Designing a minibinder for a MarR family regulator

The target was a MarR family transcriptional regulator from Oscillospiraceae, a member of a family of bacterial DNA-binding proteins.

Target sequence: MERDAPSRADWSRDDTVSRISRTRAAANAFLQARLARLGLGGLATSHGEILTALLARGEMQMGQLAGCIGRDPSTATALVKKLAALGYLQTRPAPHSRRAVLVSLTPQGRALEEAFSSISQQLQESYRAGIDEGELAVFRRVLSQIEENLRRATEEE

The starting design was a helical minibinder of 66 residues.

Starting sequence: SDDYEDAEEFDRMYERALRVFLEYGLSEEDLDDALDDVSAYNDPDGFEAMYEFLKAYAKAIAAARQ

Computed backbone of the complex, before any changes:
């Protein structure tokens, strides 16, 4: 059985990262199909993250929002501008800083967040088919460990 | 950082990208679709990186339509 140890050729066939990428693509396609049926085809998962953060934490500064969703300020600015242009967010000057912009949900933005939550629940129900809770818990733990290992290895350079 | 400066820098980047898309014969709707993809999936590190991704999208879209 020692001959079953992986070789360098076996590592080149390891499709773990490719599988993660394809899984992400499938989840996004699922979300996009449902968003399109609601007339929301121009929105993506990242917009939902902004809506959820604002629903959970209330009005916040643009810079704080970028931090909450783990995105660069350039990306957060793009997402906020899109949602504001569509009437889902509103912005106003911060009372304590001339350099800060406060962001909050409009009533339409609260309704949009509900739609994203519903679609997210459908996604979760769909991908659990054929997977028991214990298997999914192990998968999530392994995925988190892989992420941490890679982050640590990058910082050690 | 300065939230107002970021908003203005976005506008300047957007106008630069729009000129590129129009040069390739693409529409502003094509740019908005590309920007959605870049924002959702590429996570550019700054507005110049965002612009470079958008230029690459314009080239790819134009090539695919030929």
């Amino acid at each position: 059985m020692e001959r079953d140890a992986p070789s360098r050729a076996d590592w080149s066939r390891d499709d773990t990262v490719s599988r993660i990428s394809r899984t992400r693509a499938a989840a996004n396609a699922f979300l996009q199909a449902r968003l399109a049926r609601l007339g929301l085809g121009g929105l993506a998962t990242s917009h939902g993250e902004i809506l959820t953060a604002l629903l959970a934490r209330g009005e916040m500064q643009m810079g704080q929002l970028a931090g909450c969703i783990g995105r660069d300020p350039s990306t957060a600015t793009a997402l906020v501008k899109k949602l504001a242009a569509l009437g889902y967010l509103q912005t106003r000057p911060a009372p304590h800083s001339r350099r800060a912009v406060l962001v909050s949900l409009t009533p339409q933005g609260r309704a949009l967040e509900e739609a994203f939550s519903s679609i997210s629940q459908q996604l979760q129900e769909s991908y659990r088919a054929g997977i028991d809770e214990g298997e999914l818990a192990v998968f999530r733990r392994v995925l988190s460990q892989i992420e941490e290992n890679l982050r640590r290895a990058t910082e050690e350079e | 950082s300065d939230d107002y400066e970021d908003a203005e820098e976005f506008d300047r980047m957007y106008e630069r990208a729009l000129r590129v898309f129009l040069e390739y014969g693409l529409s502003e709707e094509d740019l908005d679709d590309a920007l959605d993809d870049v924002s959702a999936y590429n996570d550019p590190d700054g507005f110049e990186a965002m612009y470079e991704f958008l230029k690459a999208y314009a080239k790819a879209i134009a090539a695919a339509r030929q």

The target's site centred on a helix bearing Ser74, Thr77, Ala78, Lys81 and Lys82, preceded by a loop containing Arg71 and Asp72. To one side lay Met62 and the loop and strand running from Arg98 to Val101; to the other lay Arg24, Asn28 and Ser46. All structures and outcomes here came from computer prediction, and none was measured in a laboratory.

Each trial mutated the binder and was compared with the working design, the best one up to that point.

Trial 1 made Gly46Tyr, and predicted binding was much weaker. The backbone of this loop glycine had hydrogen-bonded to target Asp72 and Ser74, whereas the variant could not be placed reliably. Such a close approach probably left little room for a side chain.

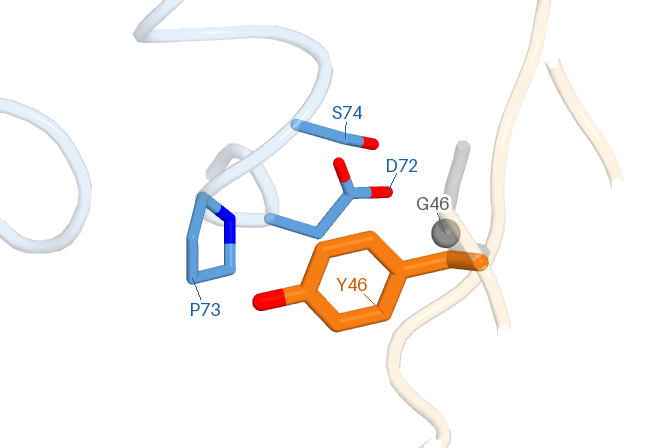
Gly46Tyr near target Asp72, Pro73 and Ser74, with the old side chain gray, the new one orange and target residues blue. These views use one predicted model apiece and draw its polar contacts as dashes; a bond that most other predictions lack is treated as absent in the text.

Trial 2 combined Phe10Gly with Gly46Glu and was predicted to be very harmful. No dependable binding arrangement emerged. Phe10, in the first helix, had rested on target Thr77, Ala78 and Lys81, and glycine removed its ring, while Glu46 added bulk and negative charge near target Asp72. Either could have been responsible.

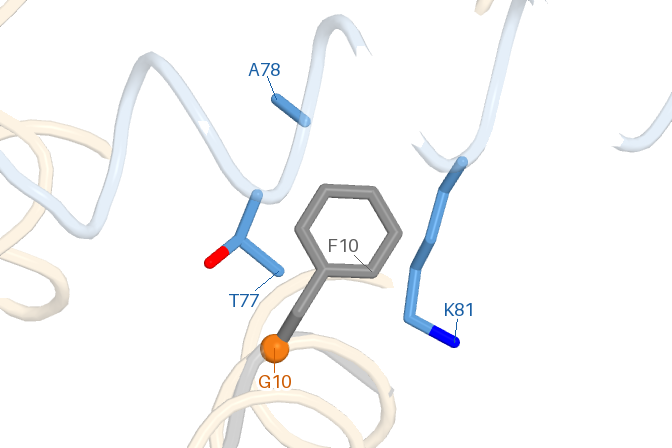
Phe10Gly overlaid on the earlier pose, with target Thr77, Ala78 and Lys81.

In trial 3, Tyr4Arg and Ala7Arg were predicted to impair binding severely. Tyr4 had lain against target Arg98, Arg99 and Val101, and Ala7 had grazed target Thr77 and Lys81. The variant's position was uncertain, though adding positive charge to the first helix beside this basic surface may have caused repulsion.

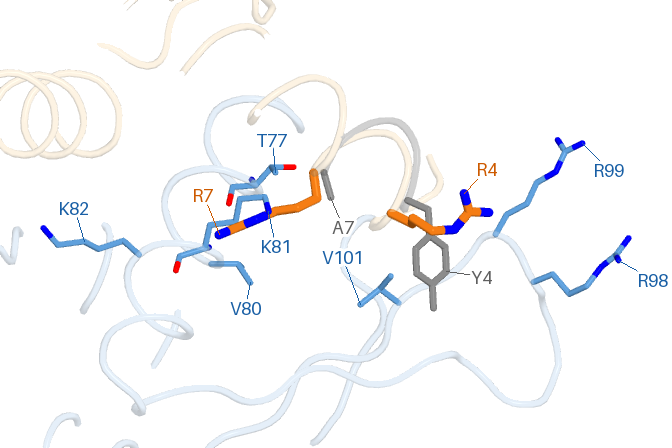
Tyr4Arg and Ala7Arg overlaid on the earlier pose, near target Lys81, Arg98, Arg99 and Val101.

Trial 4, Asp11Tyr, was expected to give a weaker binder. Asp11, in the first helix, had formed a salt bridge with target Lys81. The variant had no trustworthy pose, so the lost charge and the added bulk could not be told apart.

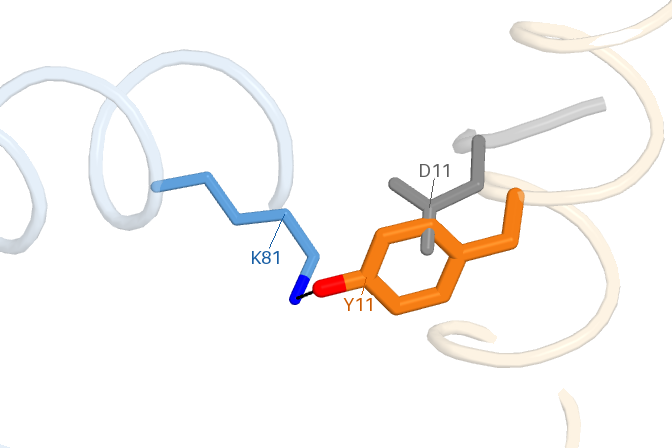
Asp11Tyr beside target Lys81.

With Ala40Glu in trial 5, predicted binding was stronger. Ala40, in the second helix, had made a backbone hydrogen bond to target Arg24. Glutamate instead lay against target Ala44 and Thr45 and hydrogen-bonded to both the backbone and side chain of target Ser46. Its reach and its ability to accept hydrogen bonds apparently outweighed the loss of the old bond and of the one from binder Gly46 to target Ser74. Glu40 entered the working design.

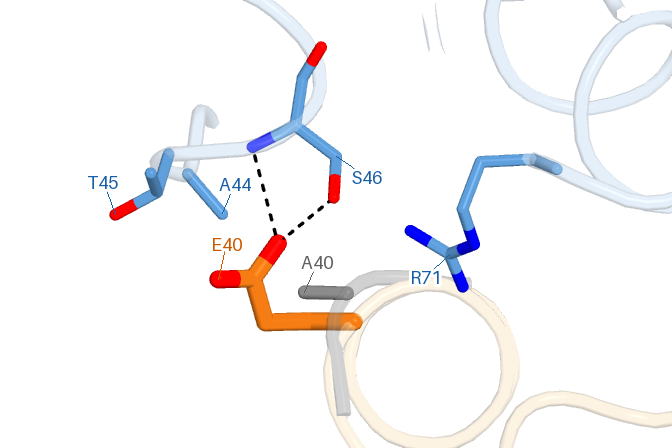
Ala40Glu with target Ala44, Thr45, Ser46 and Arg71.

Trial 6 paired Asp2Asn with Ser39Val and was predicted to improve binding. Near the binder's amino terminus, Asn2 stayed against target Arg99 but gave up the salt bridge that aspartate had made in the working design. In the second helix, Val39 kept the backbone hydrogen bond to target Arg71, and binder Gly46 regained its bond to target Ser74. Valine may have suited the nonpolar surface near target Leu79, but neither mutation was tested alone. Both were carried forward.

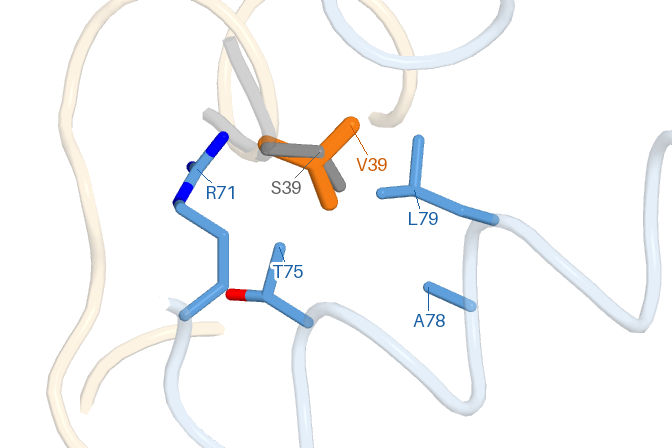
Ser39Val with target Arg71, Thr75, Ala78 and Leu79.

Asp3Phe and Tyr41Gln, in trial 7, were expected to make a far weaker binder. Asp3, at the start of the first helix, had nestled against target Met62, Ala100 and Val101 and hydrogen-bonded to the backbones of target Arg99 and Val101. Phenylalanine touched target Met62, Val80 and Val101 but made neither bond. Gln41, in the second helix, lost tyrosine's contacts with target Arg24 and Asn28. A new salt bridge from binder Glu5 to target Arg99 evidently did not compensate.

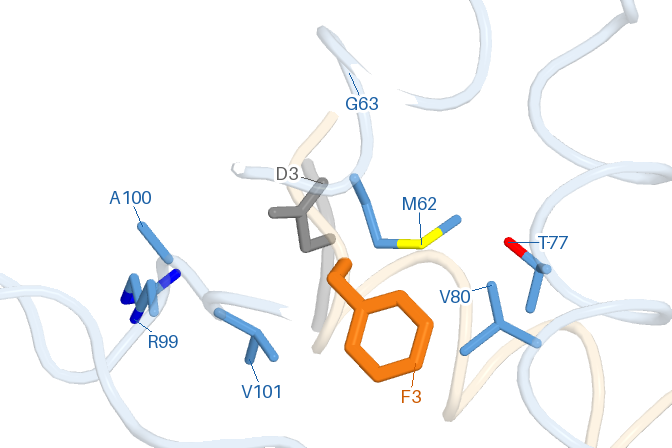
Asp3Phe among target Met62, Val80, Arg99, Ala100 and Val101.

Trial 8 made Tyr41Phe, which was predicted to be harmless. The ring still met target Asn28, though no longer target Arg24, suggesting that the hydroxyl and that contact contributed little. With no gain, the working design kept tyrosine.

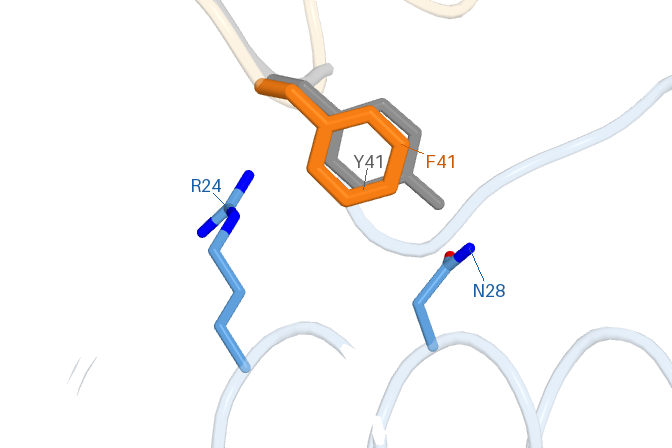
Tyr41Phe beside target Arg24 and Asn28.

Ser1Pro, in trial 9, left predicted binding about the same. The terminal serine had no persistent contact, and proline only brushed target Arg99, as befitted a position at the fringe of the interface. It was not adopted.

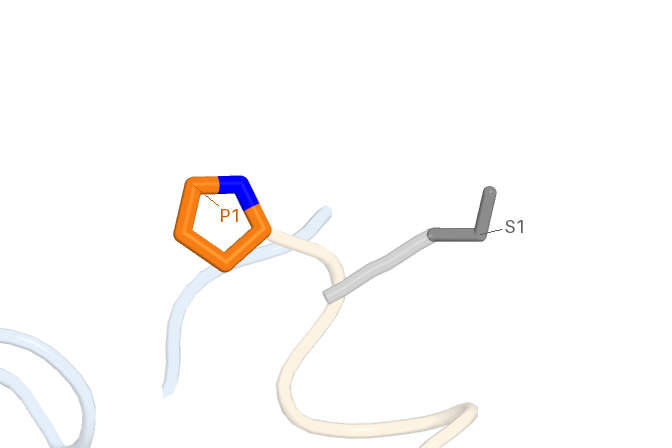
Ser1Pro with the old binder overlaid on the new pose and no target residue near enough to draw.

For trial 10, Asp3Gln, predicted binding was weaker. Glutamine preserved aspartate's packing and its hydrogen bonds to target Arg99 and Val101, and binder Tyr4 even gained contact with target Pro93. The contacts therefore did not explain the decline. Aspartate's short length or negative charge may have mattered.

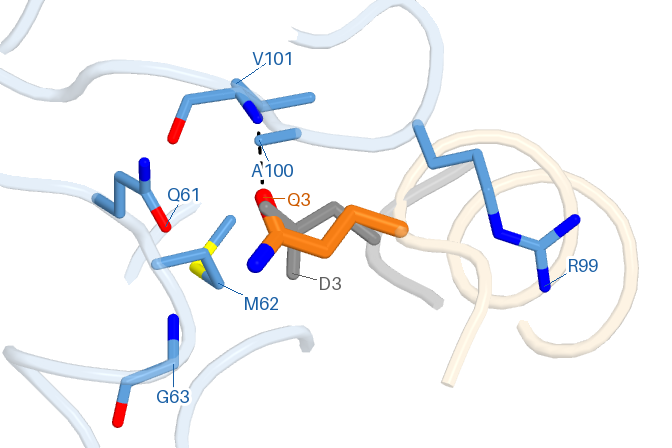
Asp3Gln with target Met62, Gly63, Arg99, Ala100 and Val101.

Trial 11 joined Tyr4Lys to Val39Glu and was predicted to be harmful. Lys4 touched target Arg99 and bonded to its backbone, but lost tyrosine's contacts with target Arg98 and Val101. Glu39 retained the backbone bond to target Arg71 and lay against target Thr75, Ala78 and Leu79, a largely nonpolar patch that may have been a poor home for a charge. Binder Asp3 gained hydrogen bonds to the backbones of target Met62 and Gly63, yet the pair was not kept.

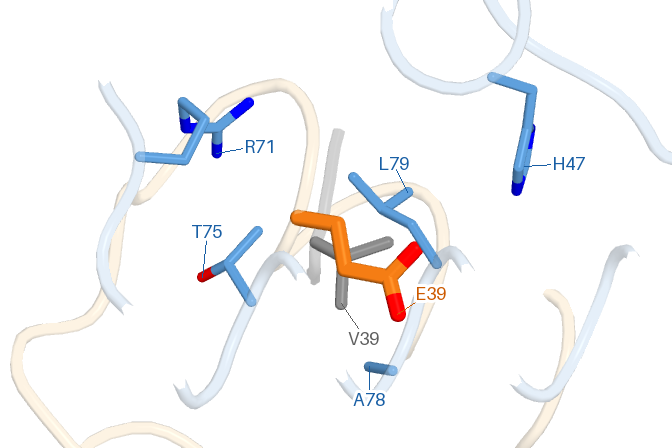
Val39Glu with target Arg71, Thr75, Ala78 and Leu79.

In trial 12, Asp3His with Met50Gln was predicted to impair binding greatly. The variant did not settle into a credible complex. Histidine replaced the small acid beside target Met62 and Val101, while glutamine put a polar amide where Met50, in the third helix, had covered target Ser74 and Ala78. Their separate effects remained unknown.

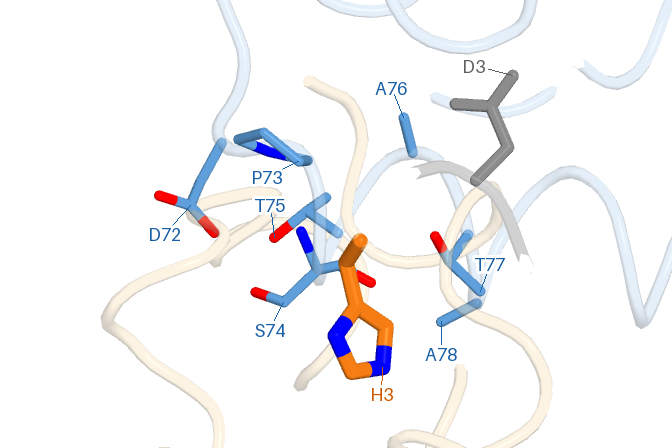
Asp3His overlaid on the earlier pose, with target Asp72 through Ala78 drawn.

Trial 13 introduced Asp3Trp and Tyr4Gly, and the result was expected to be a weaker binder. Tryptophan spread across target Met62, Val80, Lys81 and Val101 without aspartate's hydrogen bonds. Gly4 only skimmed target Arg99, where tyrosine had also covered target Arg98 and Val101. The large ring apparently could not repay these combined losses.

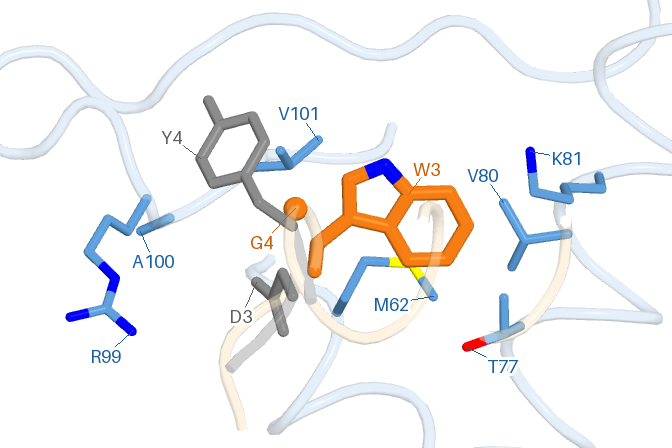
Asp3Trp and Tyr4Gly near target Met62, Val80, Lys81, Arg99 and Val101.

Tyr4Arg and Ala7Leu, in trial 14, were predicted to be helpful. Arg4 exchanged tyrosine's packing for hydrogen bonds to the backbones of target Arg98 and Arg99. Leu7 reached target Met62, Lys81 and Val101, where alanine had hardly met the surface, and binder Asp3 gained bonds to the backbones of target Met62 and Gly63. Both mutations joined the working design.

Tyr4Arg had also appeared in trial 3, so the contrast suggested that position 7 preferred a nonpolar side chain to a positive one. The working design had changed in between, however, and neither mutation was isolated.

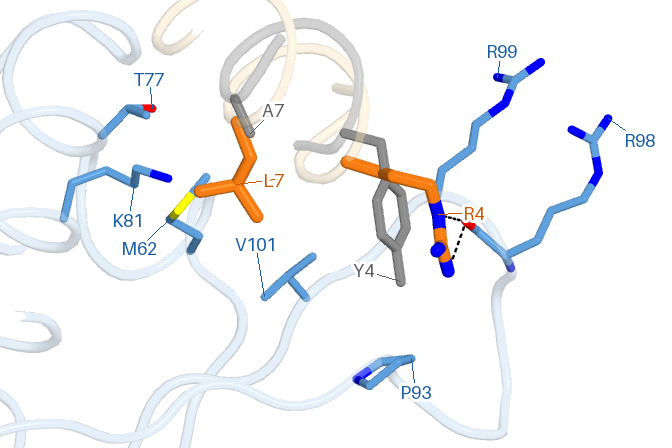
Tyr4Arg and Ala7Leu with target Met62, Lys81, Arg98, Arg99 and Val101.

With Glu40Leu and Gly46Pro in trial 15, predicted binding was far weaker. No reliable pose was found. Leucine's side chain could not reproduce glutamate's hydrogen bonds to target Ser46. Proline, which is rigid and lacks a backbone amide hydrogen, probably also disturbed the loop that had bonded to target Asp72 and Ser74.

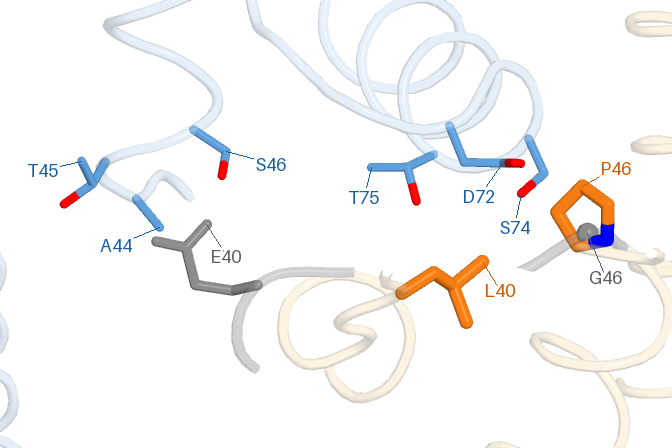
Glu40Leu and Gly46Pro overlaid on the earlier pose, near target Ala44, Ser46, Asp72 and Ser74.

Trial 16 combined Asp11Ser with Asp45Glu and was predicted to be neutral. Ser11 lost the salt bridge to target Lys81 and barely reached it. In the binder's loop, Asp45 had sat near the like charge of target Asp72, whereas Glu45 only grazed target Asp72 and Ser74. Eased repulsion may have offset the lost bridge, or the bridge mattered little and tyrosine's bulk was the problem in trial 4. Neither mutation was retained.

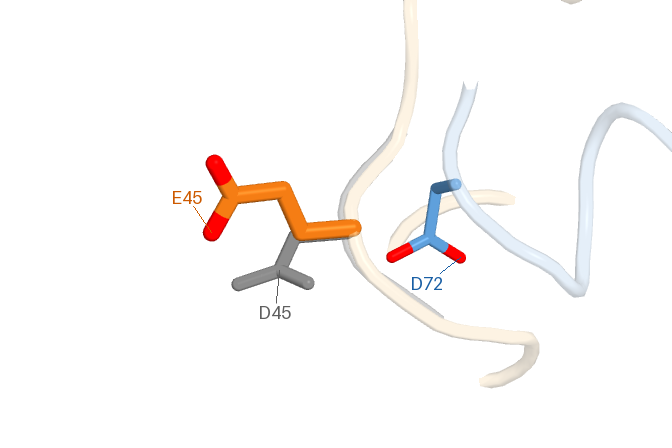
Asp45Glu beside target Asp72.

Leu7Pro and Phe47Leu, in trial 17, were predicted to be very harmful. Pro7 kept contact with target Val101 but lost target Met62 and Lys81, and it may have distorted the first helix. Leu47, in the third helix, still touched target Ser74 but no longer reached target Thr77 as the ring had. The binder shifted, its Asp6 meeting target Arg99 while its Asn2 left that residue and its Asp3 left target Met62.

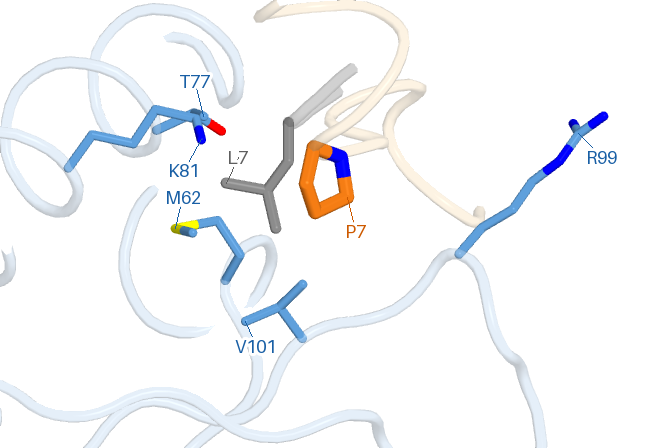
Leu7Pro with target Met62, Thr77, Lys81, Arg99 and Val101.

Trial 18 made Asn2Tyr and Phe10Arg, giving what was expected to be a much weaker binder. Neither new residue held a lasting contact, where Asn2 had touched target Arg99 and Phe10 had covered target Thr77, Ala78 and Lys81. The binder moved, breaking the bond from its Gly46 to target Asp72 and the contact of its Met50 with target Ala78. Arginine plausibly fitted poorly beside target Lys81, although Tyr2 may have contributed.

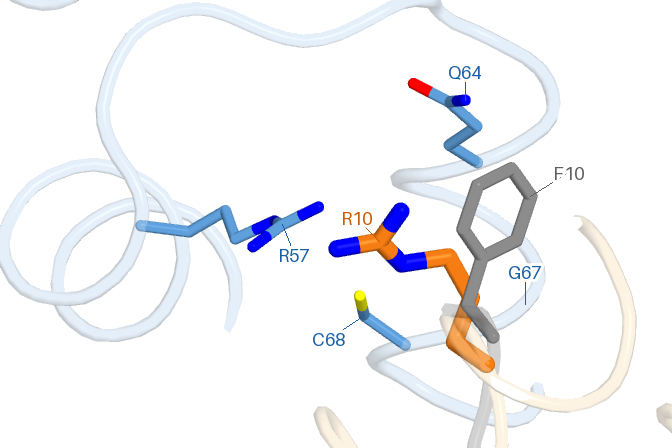
Phe10Arg with the old binder overlaid on the new pose, near target Arg57, Gln64, Gly67 and Cys68.

In trial 19, Asp3Phe alone was predicted to impair binding sharply. Phenylalanine lay against target Met62, Gly63 and Val101 and kept the backbone bond to target Arg99. It lost aspartate's hydrogen bonds to the backbones of target Met62, Gly63 and Val101, along with contact with target Ala100. Together with the glutamine result, this suggested a pocket suited to a short, charged hydrogen-bond acceptor.

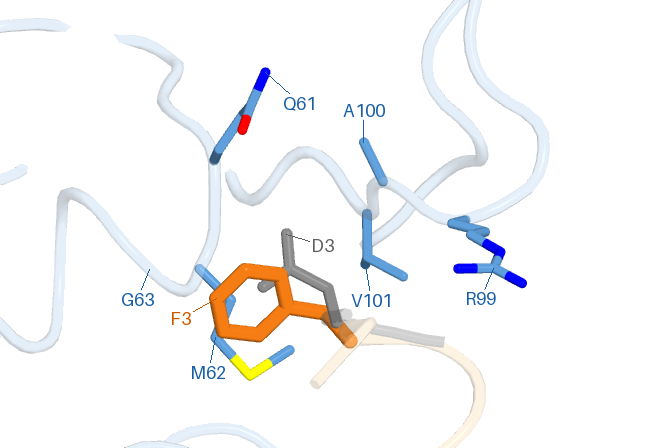
Asp3Phe with target Met62, Gly63, Arg99, Ala100 and Val101.

The best design overall came from trial 14 and carried Asp2Asn, Tyr4Arg, Ala7Leu, Ser39Val and Ala40Glu. Its interface was modelled with confidence, and its predicted binding was far stronger than that of the starting design.

Final sequence: SNDREDLEEFDRMYERALRVFLEYGLSEEDLDDALDDVVEYNDPDGFEAMYEFLKAYAKAIAAARQ

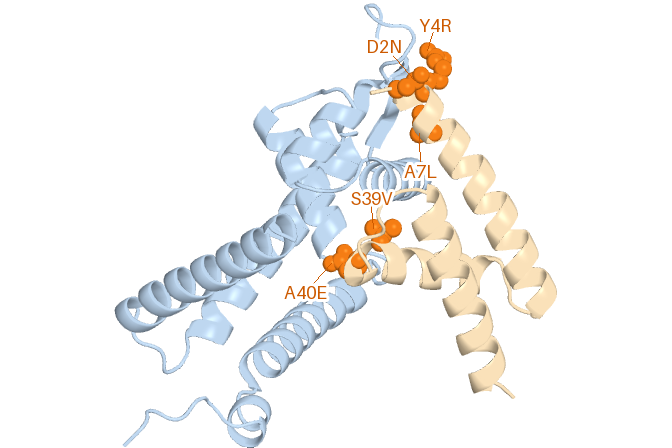
The whole final complex, with the target pale blue, the binder pale orange and side chains that differ from the start as orange spheres.

For this target, the predictions favored a binder anchored by small or polar residues near the target's backbone. The clearest cases, each supported by a single mutation, were Asp3 beside target Met62, Gly63 and Val101, Glu40 at target Ser46, and Gly46 against target Asp72 and Ser74. Paired mutations gave less direct support to nonpolar side chains along the target's central helix and its neighbouring surface, namely binder Leu7, Phe10, Val39, Phe47 and Met50, and to Arg4 bonding with the backbone of target Arg98 and Arg99. Binder Asp11, Asp36 and Asp43 paired with target Lys81, Lys82 and Arg71, respectively, though none was shown to be essential.

The predictions disfavored larger replacements for binder Asp3 or Gly46 and a bulky ring at position 11. Less certainly, they also argued against positive charge at positions 7 and 10, proline at position 7, and polar or charged replacements at positions 39 and 50.